The target is a lipocalin-like domain-containing protein from Capnocytophaga: MKKTILLLVAIFAMVACGKSDDKGDGGSSSGKFNPPNWIQGKWLNKSAGGNIGYEFAKNDICIIANATTLCYGSGVNADFITNVKEESTDKVYKVSFTVSGTTMKSYEFTKVSDKTITSNEHPGMILTKQ

The starting binder is an antibody Fv: VH: EVQLVQSGAEVKKPGESLKISCKGSGYSFTYYNIGWVRQMPGKGLEWMGIIQPVEDAPRYSPSFQGQVTISADKSITTAYLQWSSLKASDTAMYYCARLLTGQPGGYAYWGQGTLVTVSS VL: DIVMTQTPLSSPVTLGQPASISCRSSQSLLDSNGNIYLSWLQQRPGQPPRLLIYKASNRFSGVPDRFSGSGAGTDFTLKISRVEAEDVGVYYCMQSLRLPITFGGGTKVEIK

A model of the two together, with the target as the first chain:
């Protein structure tokens, strides 16, 4: 029975709201997610009988299962998402949210190297940056 | 090849229940949203709602909220649209459609339609 | 809700001549990642709709290159460079940025 209890210093996702350029927003609304720069990109494990992993964009989180990608923050998918909470450090990104008001999702990604991460959803699996 | 195959045409009376189906094949059903679209005779397209099968999470147009139920059965890759009590005004063509996932897109794949006729 | 307004309602066109269909959204269809959630559908008589264009300008697989889409923000155009008999039908714009998904009222393209 191994319980890795990680006591995270929960701050520092408080990104400096230095400049607001939010009035007269002629573009899109702000996204539901704000993954840190170090995690942005596509991360796969190709040895699990196919492609399993994640893609992180400036304002999106996607799950990847073989040829299929589901992006939680894309278009109408974002309307299913509520109660988003994010915490990040230079080594850990945690995100939780509710889908359709009923299903709780809770992800934790840990940086192993500049090109590798792990996910709480796939214990023991290494995901490699593409 | 991606296919959406809908159940056959229905002739019903007001007050009767109905459940129509949309079976998906040629893709990973669980991870793609399925929408339902109504087209009344001679009219345009009306979005009724959508379901995200991986989350079992339906969402409805305000115009259809409480009027229909959208569901999915992942084990047989099938989405459903159902009424507990049909009205004559429910006479229409009903399409299921699948969104492009992973890209900003619209309804890429459509079922052949299910004609529902509700008359006394 | 995002309102989609199409013009014209009807577009009679001589075979081989161009057609142009306009769609305006009540809000920008651009997301914070720079993607545009505007699509064009074609519905031939007696058939289900089919996707022609997504992301405002990307042709879907199997769509002839005489169909092109353009626009950004709130103003979008579908063009058919040379109308063929098989292009008869109703064309709809649609947005998939936010629920509820909404369609334009349709533009009927017909030969004459």

Numbering runs sequentially along each chain, and I call the antibody's residues heavy or light. The site centres on a helical stretch of the target carrying Val76, Asn77, Asp79 and Phe80. Light CDR3 meets target Val76 with backbone hydrogen bonds and aliphatic side chains, while heavy CDR2 gathers around target Phe80 and reaches over to Val99 and Lys105. Heavy CDR1 lies on a strand surface formed by target Ile63, Ala65 and Thr68.

All the structures and binding outcomes here are computed predictions, not measurements. Each mutant is compared with the parent sequence, meaning the best design up to that point.

Against the parent sequence, heavy Glu55Met with light Ser28Ile is predicted to make a far poorer binder. Heavy Glu55 rests on target Val99 and forms a salt bridge with Lys105, whereas light Ser28 has no steady contact. I suspect the lost charge, but the changes come together and the mutant cannot be placed reliably on the target.

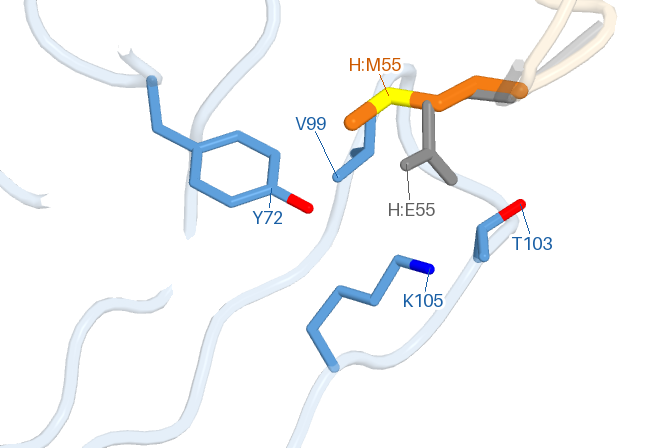
Heavy Glu55Met, overlaid on the parent's pose, with the old side chain gray, the new one orange, and target Tyr72, Val99, Thr103 and Lys105 blue. These views use one predicted model apiece and draw its polar contacts as dashes; the description keeps to bonds found in a majority of the models.

Taken on its own, light Asn33Trp appears to disfavor predicted binding. The asparagine only grazes target residues 57 to 60, a mostly polar stretch. An indole may be too bulky and greasy there, though without a trustworthy pose that is a guess.

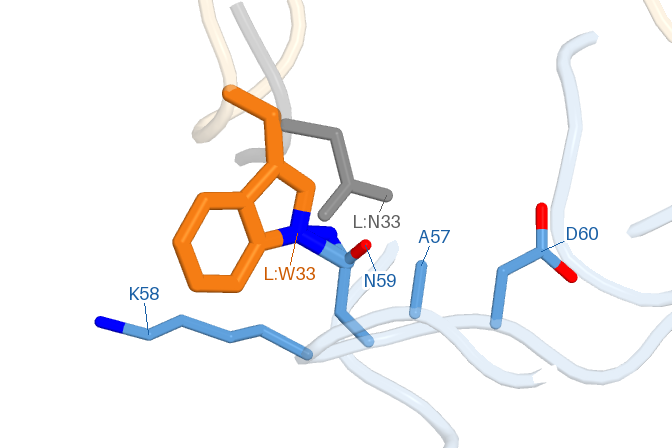
Light Asn33Trp, with target Ala57, Lys58, Asn59 and Asp60.

If I had to sum up the prediction for heavy Tyr31Phe with heavy Gln103Lys in a word, it'd be better. The ring at heavy 31 keeps target Ile63, Ala65 and Thr68 and adds Leu70, a largely nonpolar patch, while neither residue at heavy 103 makes a steady contact. Heavy CDR2 also adjusts, with Glu55 exchanging its salt bridge for a hydrogen bond to target Thr103. I can't assign the gain to either change, and both are carried forward.

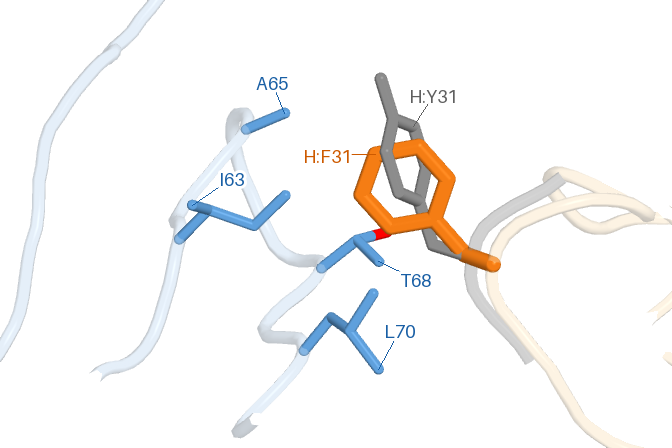
Heavy Tyr31Phe, with target Ile63, Ala65, Thr68 and Leu70.

Introduced into the parent sequence, heavy Gln52Met produces a gain in predicted binding. Glutamine lies against target Phe80 and hydrogen-bonds to Ser100; methionine gives up that bond and packs against both Asn77 and Phe80. A flexible thioether probably suits the aromatic ring better than an amide that is costly to bury. This change is kept.

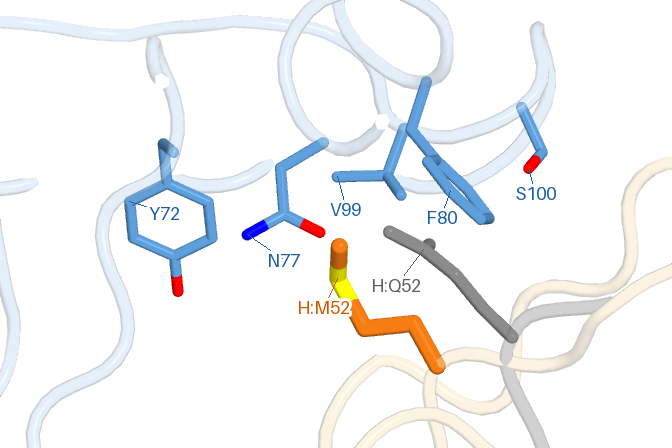
Heavy Gln52Met, with target Asn77, Phe80 and Ser100.

Light Arg98Leu is predicted to leave the antibody a poorer binder than its parent. The arginine forms a salt bridge with target Asp79, whereas leucine hardly reaches Val76 or Asp79, and neighbouring light Leu99 comes away from target Phe80. This mutant alone cannot tell us whether the cost lies in removing arginine or in adding leucine.

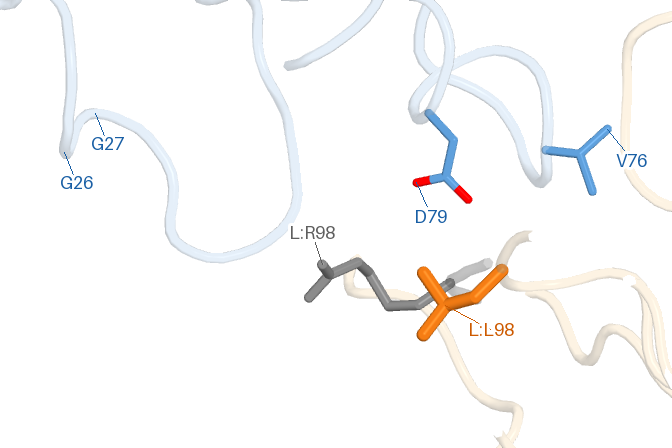
Light Arg98Leu, with target Gly26, Gly27, Val76 and Asp79.

By itself, heavy Ala57Gly appears to disfavor modelled binding strongly. In this model of the parent, the alanine sits against target Phe80, which glycine scarcely touches. Heavy Glu55 also loses its packing against target Tyr72, and heavy Pro58 its backbone hydrogen bond to target Ser100. The methyl group likely both fills a small space and steadies the loop.

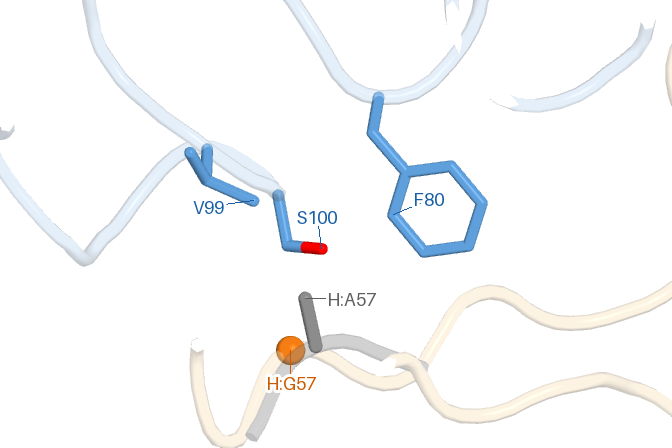
Heavy Ala57Gly, with target Phe80, Val99 and Ser100.

For heavy Glu55Ser with heavy Pro58Leu, the one-word prediction is worse. Here the parent's glutamate hydrogen-bonds to target Tyr72, lies against Val99 and pairs with Lys105, and the short serine keeps almost none of that. Heavy 58 loses its backbone bond to target Ser100, and a few new contacts elsewhere do not compensate. Both mutants lacking heavy Glu55 suffer, which suggests its reach and charge matter, though neither isolates it.

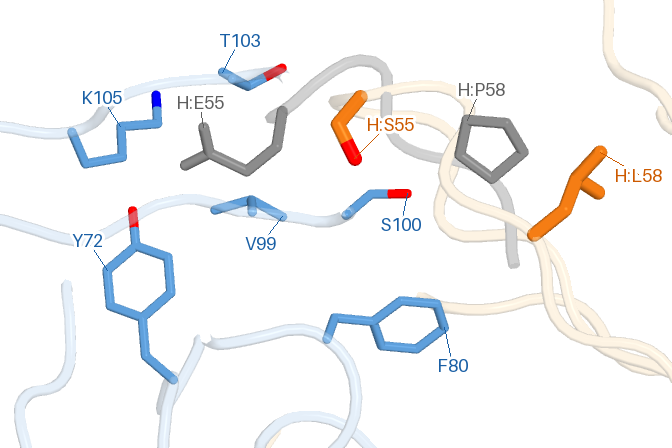
Heavy Glu55Ser and Pro58Leu, with target Tyr72, Phe80, Val99, Ser100, Thr103 and Lys105.

Placed in the parent sequence, light Arg98Ser produces essentially no net change in computed binding, so arginine stays. Serine gives up the salt bridge to target Asp79 just as leucine does, so that bridge seems dispensable. Leucine's penalty more likely comes from putting a hydrophobic group near a carboxylate, or from disturbing light Leu99.

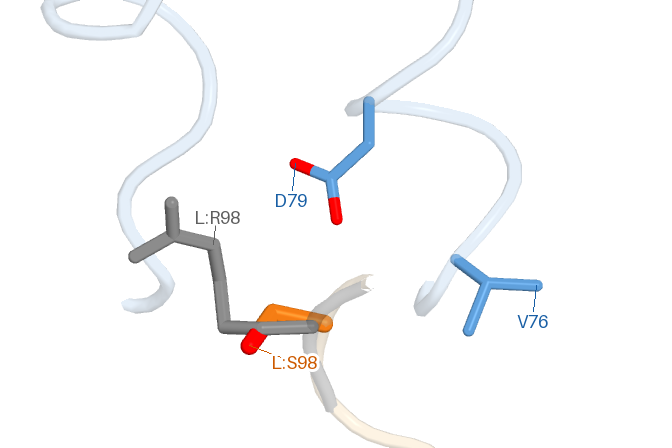
Light Arg98Ser, with the parent overlaid on the mutant's pose, beside target Val76 and Asp79.

Against the parent sequence, heavy Arg59Thr with light Ser32Ala is expected to give a poorer binder. The arginine hydrogen-bonds to the backbone of target Asp79 and lies along Phe80 and Ser100. Threonine keeps the Phe80 contact and bonds to Ser100, but loses Asp79. Light 32 only brushes target Ser30 before and after, so I lean toward the heavy change as the cause.

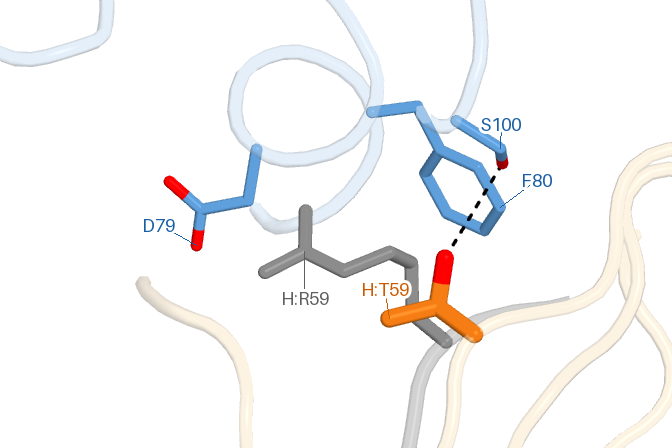
Heavy Arg59Thr, with target Asp79, Phe80 and Ser100.

Taken as a pair, heavy Arg59Phe and light Leu99Ile appear to disfavor predicted binding. Phenylalanine still meets target Phe80 but has no side-chain donor for the Asp79 backbone. The isoleucine holds target Val76 and Asp79 while losing Phe80, and the whole pose shifts. The missing hydrogen bond is common to both heavy Arg59 replacements, making it a plausible culprit.

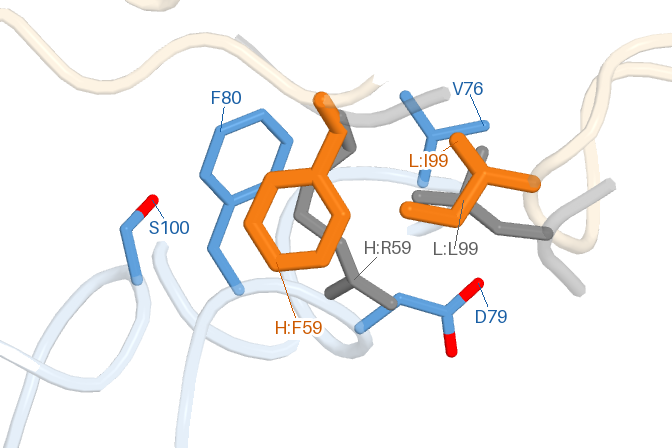
Light Leu99Ile and heavy Arg59Phe, with target Val76, Asp79, Phe80 and Ser100.

If I had to sum up heavy Met52Leu with heavy Val54Phe, the prediction would be far worse. In the parent, the methionine covers target Asn77 and Phe80, and the valine just reaches Leu70. Branching at one position or bulk at the other might crowd the loop, but the mutant has no dependable pose in which to check.

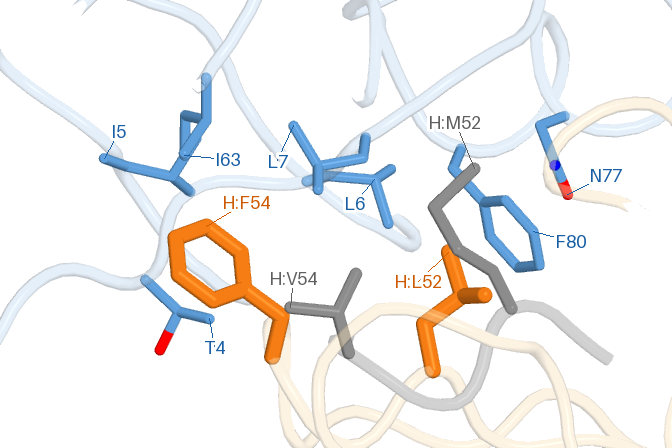
Heavy Met52Leu and Val54Phe, with target residues including Ile63, Asn77 and Phe80.

Introduced into the parent sequence, heavy Leu99Glu produces a gain in modelled binding and is carried forward. Both side chains merely skim target Val76, so direct contact doesn't explain it. Further along CDR3, however, heavy Gly102 gains a backbone hydrogen bond with target Cys71, and heavy Lys103 and Pro104 settle against target Ser74. I infer that glutamate favors a loop conformation that fits more closely.

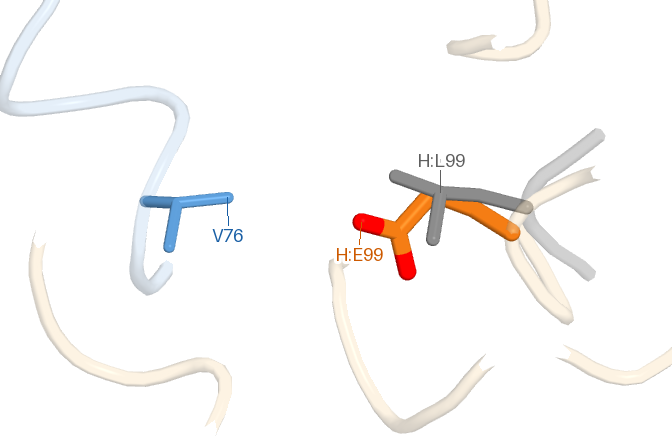
Heavy Leu99Glu, with target Val76.

Against this new parent, light Leu99Ile alone is predicted to leave binding about unchanged, and it is not kept. Isoleucine preserves the packing against target Val76, Asp79 and Phe80 and the backbone bond to Asp79, although light Asn33 loses a hydrogen bond to target Asn59. That tolerance points toward heavy Arg59Phe as the trouble in the earlier pair, allowing for the different parent.

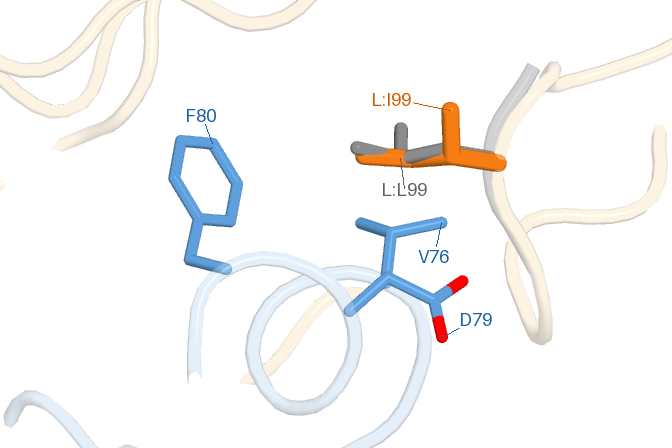
Light Leu99Ile, with target Val76, Asp79 and Phe80.

Taken on its own, heavy Pro58Thr appears binding-neutral in the prediction. Proline here makes only glancing contact with target Phe80 and Ser100, while threonine bonds to Ser100 through its backbone. Earlier models show that bond with proline too, so it probably adds little, and proline stays.

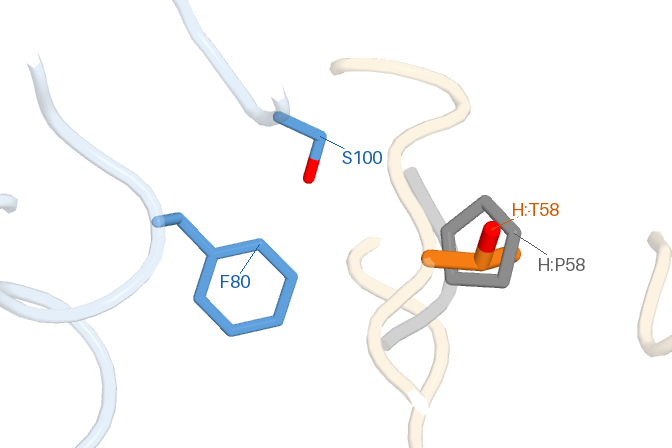
Heavy Pro58Thr, with target Phe80 and Ser100.

In a word, the predicted effect of the reversion heavy Phe31Tyr is neutral. Either ring covers target Ile63, Ala65 and Thr68, so the hydroxyl seems to matter little in this parent. Phenylalanine remains, but this gives me no grounds to credit it with the earlier paired gain.

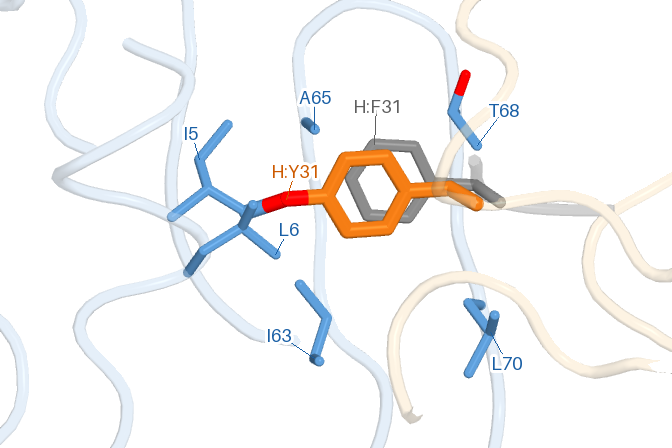
Heavy Phe31Tyr, with target Ile63, Ala65, Thr68 and Leu70.

Introduced together, heavy Pro58Thr and heavy Lys103Ser produce no appreciable change in predicted binding, and neither is kept. Threonine again makes its backbone bond to target Ser100. Serine replaces the lysine's packing against target Cys71 and Ser74 with a hydrogen bond to the Cys71 backbone, while heavy Gly102 loses its bonds to target Cys71 and Asn77. The gains and losses may simply cancel.

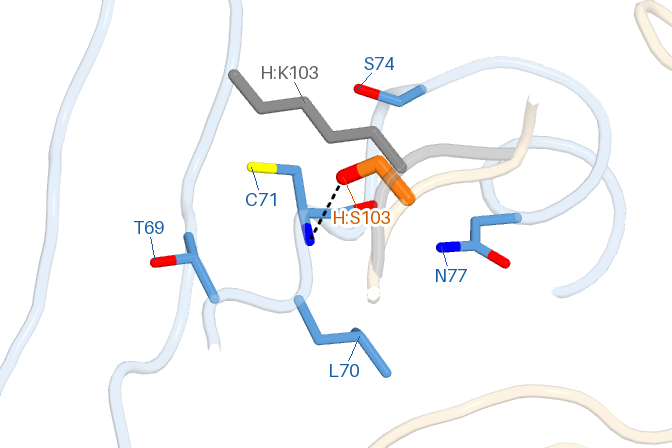
Heavy Lys103Ser, with target Thr69, Leu70, Cys71, Ser74 and Asn77.

The best design overall carries heavy Tyr31Phe, Gln52Met, Leu99Glu and Gln103Lys, and is predicted to bind far better than the start, with a confidently modelled interface. Its sequence is: VH: EVQLVQSGAEVKKPGESLKISCKGSGYSFTFYNIGWVRQMPGKGLEWMGIIMPVEDAPRYSPSFQGQVTISADKSITTAYLQWSSLKASDTAMYYCARELTGKPGGYAYWGQGTLVTVSS VL: DIVMTQTPLSSPVTLGQPASISCRSSQSLLDSNGNIYLSWLQQRPGQPPRLLIYKASNRFSGVPDRFSGSGAGTDFTLKISRVEAEDVGVYYCMQSLRLPITFGGGTKVEIK

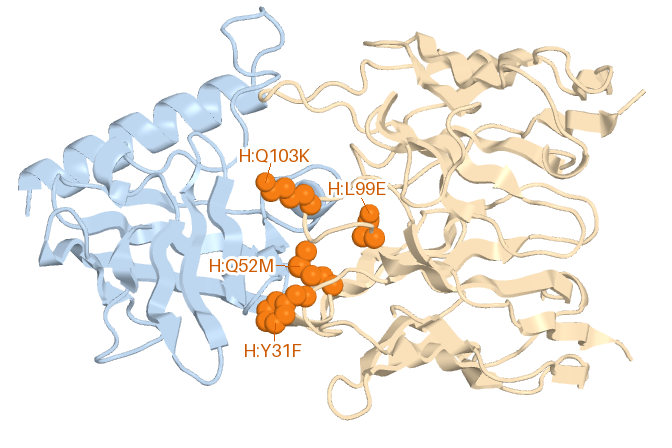
The final complex, with the target pale blue, the antibody pale orange and the side chains that differ from the start as orange spheres.

For this target, the predictions favor close, largely nonpolar packing around Phe80, with long polar side chains at the margins. Heavy Ile50, a flexible methionine at heavy 52 and the methyl of heavy Ala57 surround that ring. Judging from paired changes, heavy 55 wants a glutamate to reach target Tyr72 and Lys105, and heavy 59 an arginine to reach the target's Asp79 backbone.

Light CDR3 holds target Val76 through backbone bonds and aliphatic packing, with either leucine or isoleucine at light 99. Glutamate is favored over leucine at heavy 99, apparently by helping its loop lie along target Cys71 and Ser74. There is latitude for either aromatic ring at heavy 31, threonine at heavy 58, and serine at heavy 103 or light 98.

The predictions argue against glycine at heavy 57, tryptophan at light 33, leucine at light 98, and leucine at heavy 52 combined with phenylalanine at heavy 54. Heavy CDR2 deserves the most care, since every large predicted loss involves a change there.